Substitutions in a nanobody against CutA

The nanobody covers a mostly helical patch on CutA, a divalent-cation tolerance protein from Alphaproteobacteria, where charged side chains and short loops border a methionine and several alanines. Every structure and binding outcome here is computed rather than measured.

Target: MDSPVLVYTTWPKMETAAGAGQALVERKLAACVNIMPEMVSIFPWRGRVEEVREVVMIIKTRQDRLEETMSAVAEMHPYDTPAVLALPLMAVHPGYAKWIVEETTEA

Starting nanobody: EVQLVESGGGVVQPGGSLRLSCVASRITVSGSLMAWYRQTPGNQRDWLATISNKGAIFYADSVKGRFTVSRDNAKNTVYLQMNSLRPEDTALYYCRDEDSGYWGQGTLVTVSS

Numbering is sequential along each chain. Initially, binder Leu33 and Phe58 rest against target Met76, while framework Trp47 covers target Gln22, Ala23, Glu26 and Arg27. The binder's CDR2 loop hydrogen-bonds to the backbone around target Glu75, and CDR3 reaches target Lys13 and Thr16. Each candidate makes substitutions in the reference, the best nanobody so far, and replaces it only by doing better.

Problem. Is changing Glu98 to Asn predicted to help or hurt?

Solution. Neither. Both residues lie against target Gly19 and form a backbone-to-backbone hydrogen bond with target Thr16, which probably does not need glutamate's charge.

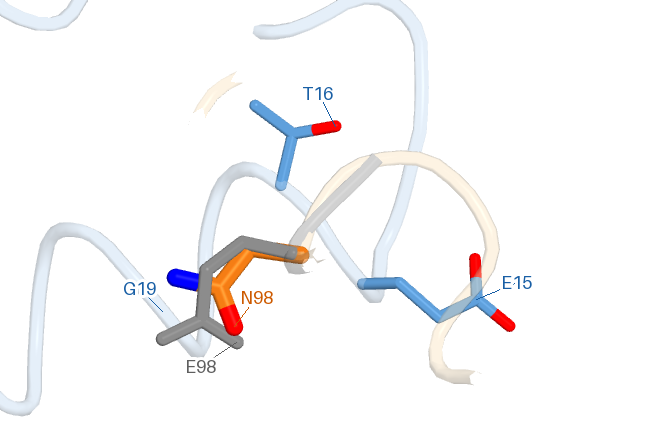
Glu98 to Asn, with the old side chain gray, the new one orange, and target Glu15, Thr16 and Gly19 blue. Each close-up shows one of several predicted models, with close polar atoms joined by dashes; the text goes by what most predictions agree on, which may be fewer bonds.

Problem. Do Thr28 to Ser, Ala56 to Gly and Glu98 to Asn improve predicted binding, or are they a liability?

Solution. They are a liability, and the candidate cannot be placed reliably. Ala56 had rested against target Glu75, so losing its methyl group may matter, though this candidate does not isolate it.

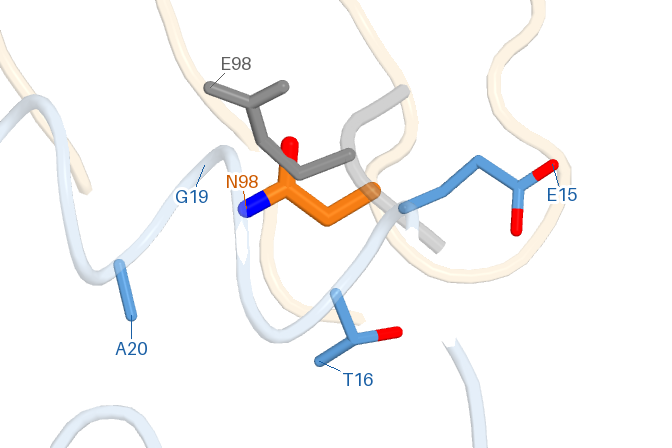
Glu98 to Asn beside target Glu15, Thr16, Gly19 and Ala20.

Problem. Suppose we change Thr28 to Ser, Ser32 to His and Glu98 to Asn. Is that an upgrade?

Solution. Yes, a predicted upgrade, and all three enter the reference. Positions 28 and 32 make no lasting target contact, and position 98 keeps its contacts. Elsewhere, binder Ser52 gains packing against target Met76, and binder Asp61 forms a salt bridge with target Arg27, although binder Lys64 brings a like charge near that arginine. The benefit may therefore be indirect.

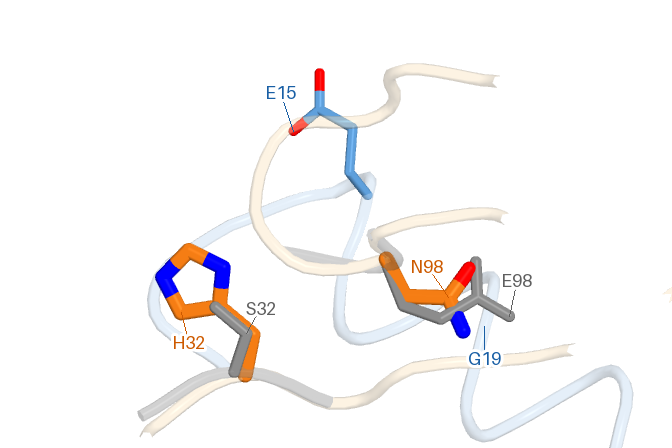
Glu98 to Asn and Ser32 to His, with target Glu15 and Gly19.

Problem. Is Asn53 to His harmful or helpful?

Solution. Very harmful, apparently: no dependable complex is predicted. Asn53 only grazes target Glu75 through Pro78, so its importance may lie in shaping CDR2.

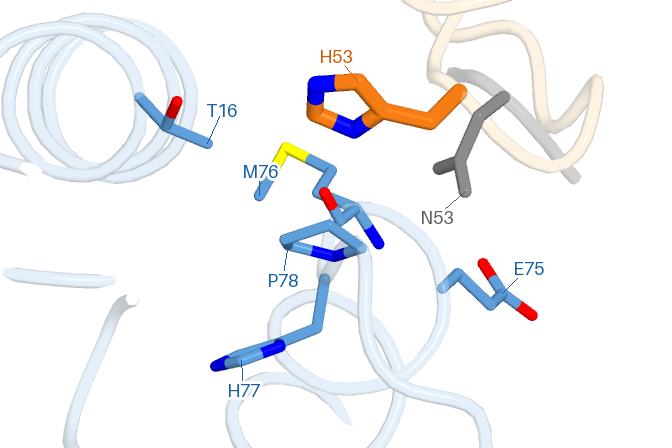
Asn53 to His, with target Thr16 and Glu75 through Pro78.

Problem. Does Val29 to Ile disrupt association with the target?

Solution. No, predicted association is promoted, and Ile29 joins the reference. Neither residue steadily touches CutA, so contacts do not explain the gain.

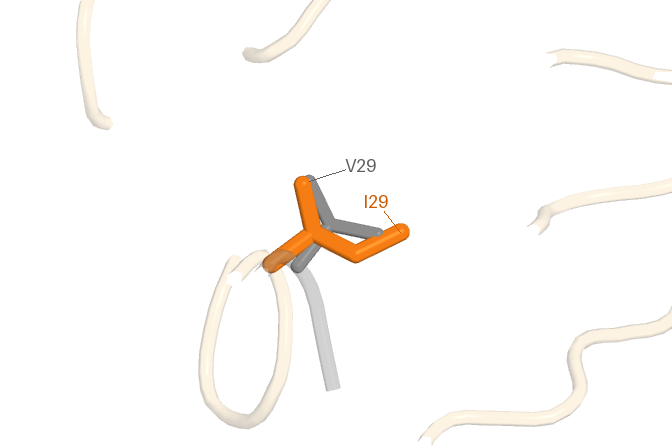
Val29 to Ile, with no target residue close enough to draw.

Problem. Does Gly55 to Asn help or hurt in the model?

Solution. Neither, so Gly55 stays. The position has no persistent target contact with or without a side chain.

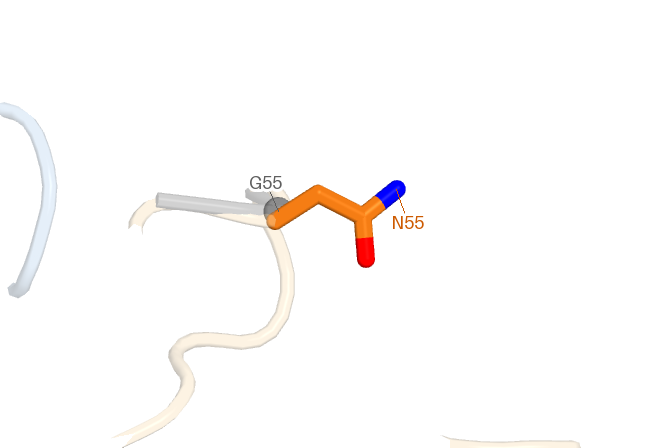
Gly55 to Asn, with no target residue within drawing range.

Problem. Do Asn53 to Ser, Gly55 to Asn and Ala56 to Gly improve modelled binding, or are they a liability?

Solution. They are a serious liability, leaving the placement uncertain. Asn53 and Ala56 had both touched target Glu75, and three neighboring substitutions may reshape their loop.

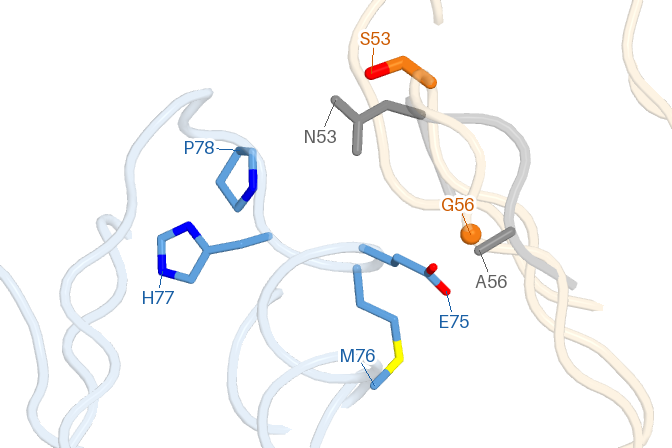
Ala56 to Gly and Asn53 to Ser beside target Glu75 through Pro78.

Problem. Suppose we change only Ala56 to Gly. Is that an upgrade?

Solution. No, a large predicted downgrade. Alanine's packing against target Glu75 dwindles to a glancing touch. With the rest of this loop unchanged, nothing seems to compensate for the missing methyl group.

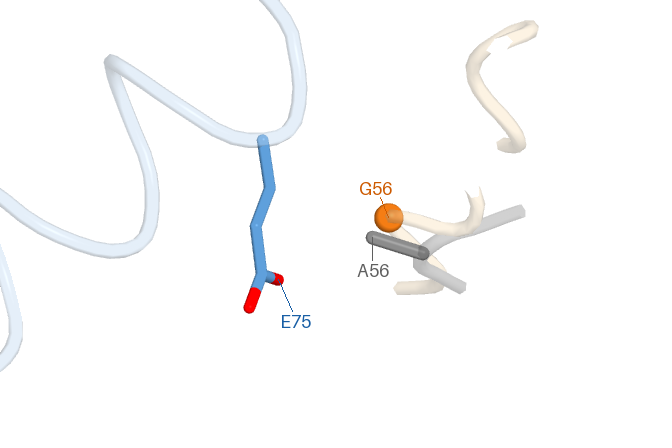
Ala56 to Gly beside target Glu75.

Problem. Are Asn53 to Asp, Lys54 to Tyr and Asp99 to Val harmful or helpful together?

Solution. Very harmful, by the prediction, which finds no convincing complex. In the reference, Lys54 hydrogen-bonds to the backbone of target Ala74, His77 and Tyr79, while Asp99 forms a salt bridge with target Lys13 and a hydrogen bond with target Thr16. Both polar anchors are probably compromised.

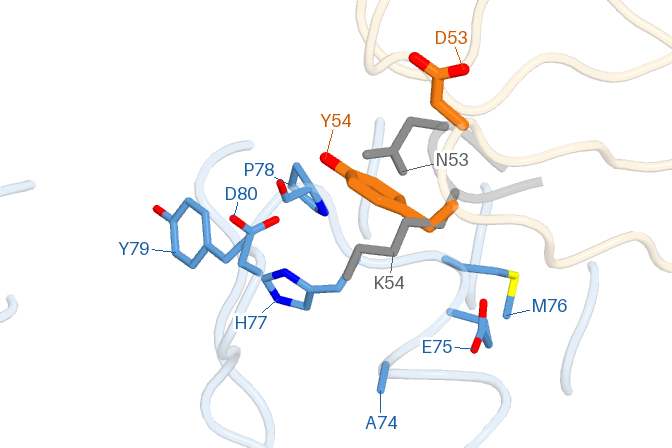
Lys54 to Tyr and Asn53 to Asp, overlaid on the reference pose beside target Ala74 through Asp80.

Problem. Does Tyr59 to Phe disrupt association?

Solution. No, predicted association is about the same, and Tyr59 stays. Either ring merely brushes target Arg27, suggesting that the hydroxyl contributes little.

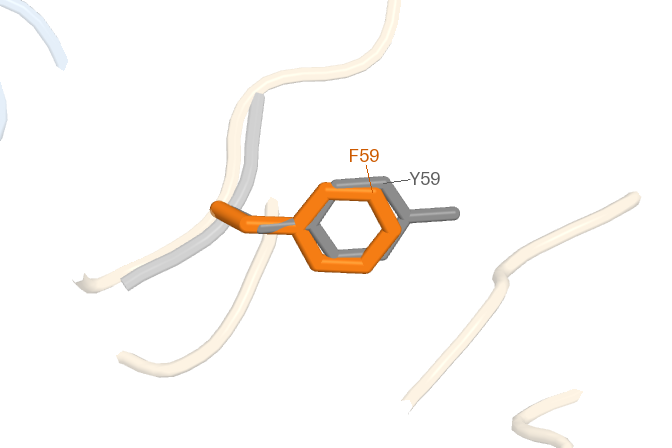
Tyr59 to Phe, with no target residue near enough to show.

Problem. Do Thr50 to Ala, Ser52 to Asp and Asp99 to Tyr help or hurt?

Solution. They hurt predicted binding badly, and no reliable arrangement emerges. Ser52 had hydrogen-bonded to the backbone of target Glu75, whose negative charge might repel aspartate. Tyr99 also cannot supply the salt bridge to target Lys13.

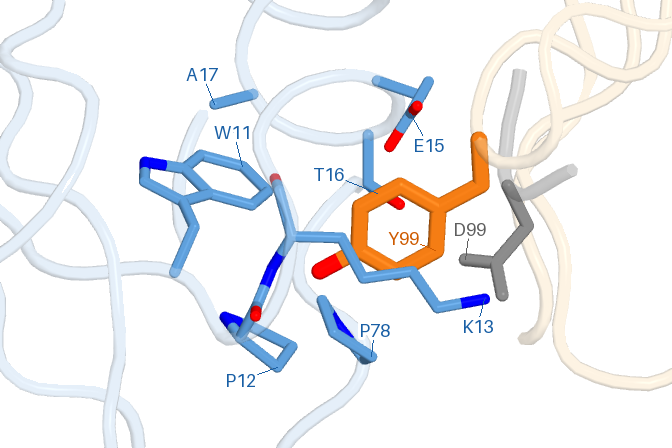
Asp99 to Tyr, overlaid on the reference pose near target Lys13, Glu15 and Thr16.

Problem. Does Lys54 to Tyr alone improve computed binding, or is it a liability?

Solution. It is a major liability, enough by itself to leave the complex unresolved. Lysine's flexible chain can offer hydrogen bonds to several target backbone carbonyls, which a rigid aromatic ring probably cannot reproduce.

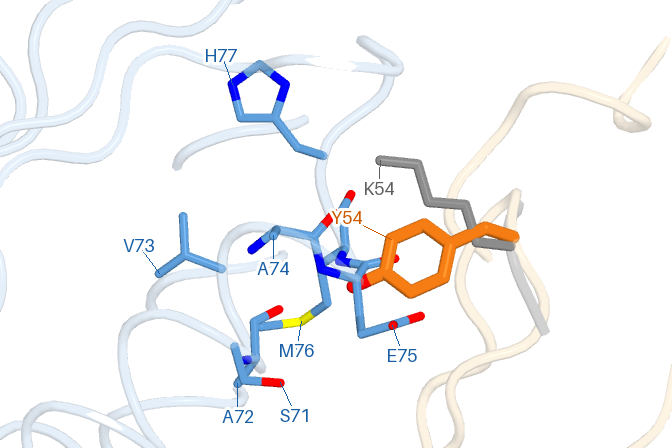
Lys54 to Tyr, overlaid on the reference pose beside target Ser71 through His77.

Problem. Suppose we change His32 to Asn, Asn53 to Ser and Ala56 to Ser. Is that an upgrade?

Solution. No, a steep predicted downgrade. Ser56 adds a hydrogen bond to target Glu75, and binder Tyr37 meets target Gln22. However, Ser53 skims only target His77, and binder Asp61 loses its salt bridge to target Arg27. Position 32 still has no steady contact. An extra hydrogen bond does not guarantee a better design.

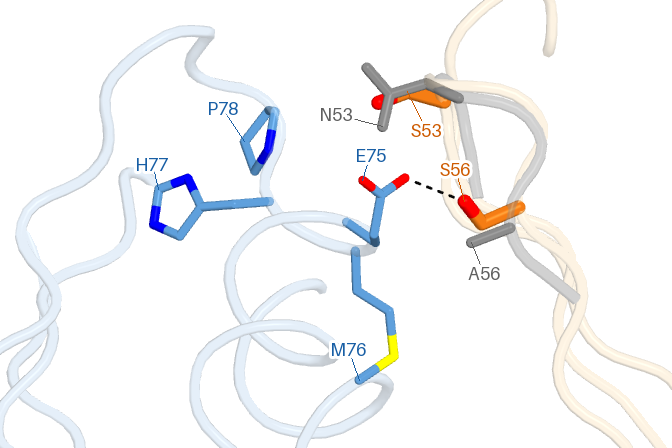
Ala56 to Ser and Asn53 to Ser beside target Glu75 through Pro78.

Problem. Are Asn53 to Ser, Ile57 to Gly and Asn98 to Ala harmful or helpful?

Solution. Very harmful, apparently, with no trustworthy placement computed. Ile57 had no stable target contact, and Asn98 bonded through its backbone, which alanine retains. Suspicion falls on Ser53, shared with other poor candidates but never tested alone.

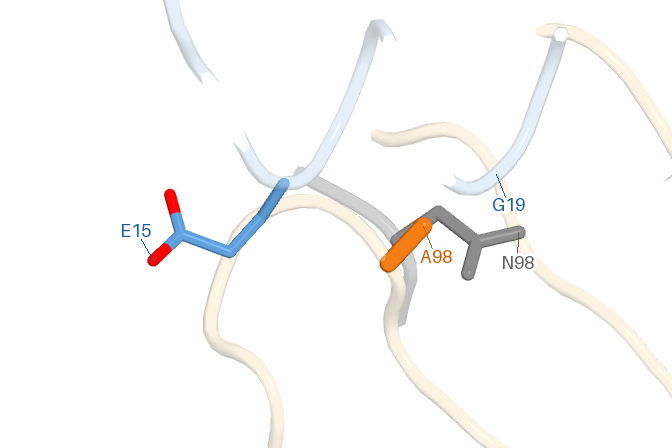
Asn98 to Ala beside target Glu15 and Gly19.

Problem. Do Leu33 to Gly, Asn98 to Tyr and Asp99 to Tyr disrupt association?

Solution. Yes, severely in the prediction, which settles on no clear complex. Leu33 had nestled against target Thr16, Gly19, Ala20 and Met76. Glycine likely leaves a hollow there, while the tyrosines add bulk and remove the charge facing target Lys13.

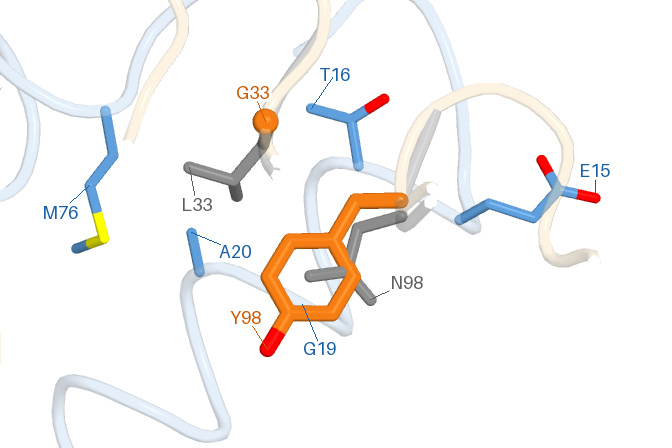
Asn98 to Tyr and Leu33 to Gly, overlaid on the reference pose near target Thr16, Gly19, Ala20 and Met76.

Problem. Do Asn53 to Tyr, Asn98 to Asp and Gly101 to Ser help or hurt?

Solution. They hurt greatly, and the modelled placement is unreliable. Tyrosine may crowd the spot where Asn53 grazed target Glu75 through His77, and serine adds bulk where Gly101 skimmed target Glu15. The individual effects cannot be separated.

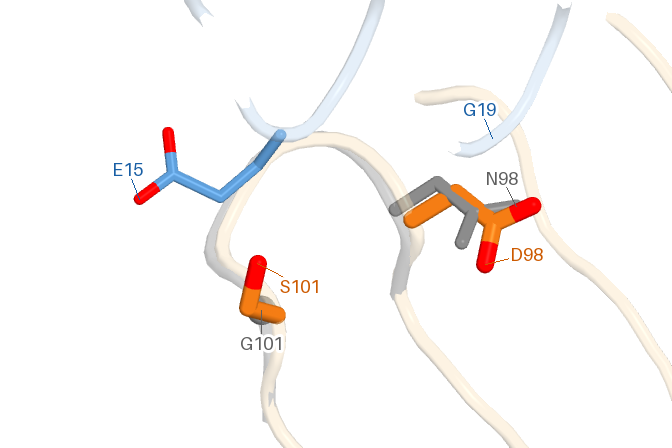
Asn98 to Asp and Gly101 to Ser, with target Glu15 and Gly19.

Problem. Do Gly31 to Lys, Ala56 to Gly and Ile57 to Gly improve predicted binding, or are they a liability?

Solution. They improve it, and all three enter the reference. Positions 31 and 57 make no steady contact, but the Gly56 backbone now hydrogen-bonds to target Glu75. Binder Ser52 gains a hydrogen bond and packing with that glutamate, and binder Phe58 leans against it too. Binder Lys54 gives up its bonds to target Ala74 and Tyr79. Since Gly56 alone does badly, its companions evidently matter, perhaps by letting the loop bend around target Glu75.

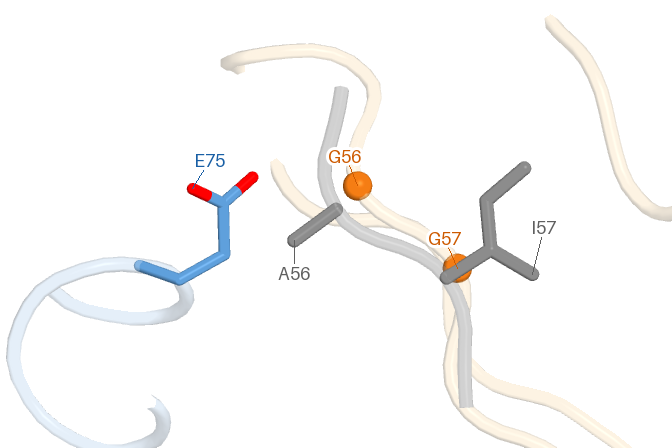
Ala56 to Gly and Ile57 to Gly, with target Glu75.

Problem. Suppose we change Ser52 to Gly, Lys54 to Ile and Asn98 to Asp. Is that an upgrade?

Solution. No, a large predicted downgrade, without a credible complex. The side chains that hydrogen-bonded to target Glu75 and the backbone of target His77 are both gone, a plausible cause, though Asp98 may contribute.

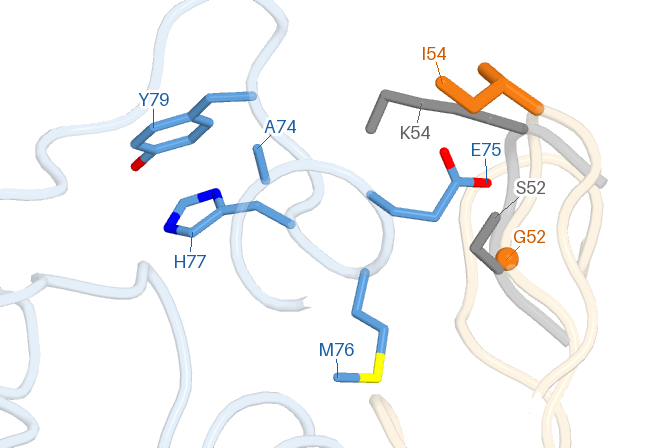
Lys54 to Ile and Ser52 to Gly, overlaid on the reference pose near target Ala74 through His77 and Tyr79.

The best design carries Thr28 to Ser, Val29 to Ile, Gly31 to Lys, Ser32 to His, Ala56 to Gly, Ile57 to Gly and Glu98 to Asn. It is predicted to be far better than the start, with a confidently modelled interface.

Final nanobody: EVQLVESGGGVVQPGGSLRLSCVASRISISKHLMAWYRQTPGNQRDWLATISNKGGGFYADSVKGRFTVSRDNAKNTVYLQMNSLRPEDTALYYCRDNDSGYWGQGTLVTVSS

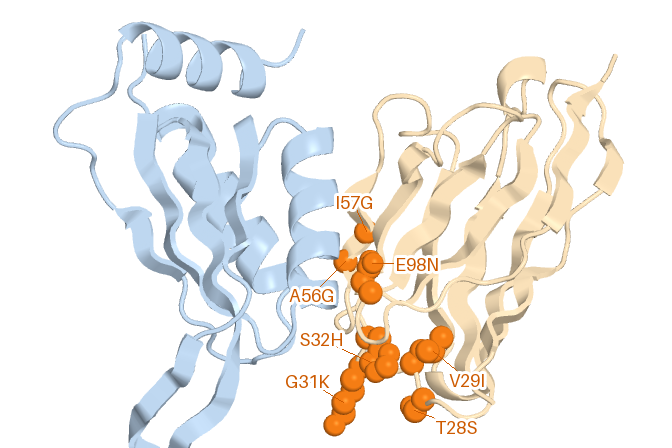
The final complex, with the target pale blue, the binder pale orange, and side chains that differ from the start as orange spheres.

Against CutA, the predictions favor a binder with large nonpolar side chains over the helices: Leu33 and Phe58 at target Met76, and Trp47 around target Ala23. That preference rests mainly on contacts, since none is substituted alone. Polar anchors flank them, with a small hydroxyl at binder position 52 for target Glu75, lysine at 54 for the backbone of target His77, the backbone of 98 for target Thr16, and an acid at 99 for target Lys13.

The predictions also favor binder Ile29 and Asn53, despite their scant contact with CutA. They disfavor histidine at 53, tyrosine at 54, and combinations that strip away the polar anchors. Glycine at 56 is favored only in the company of Lys31 and Gly57, where its backbone reaches target Glu75.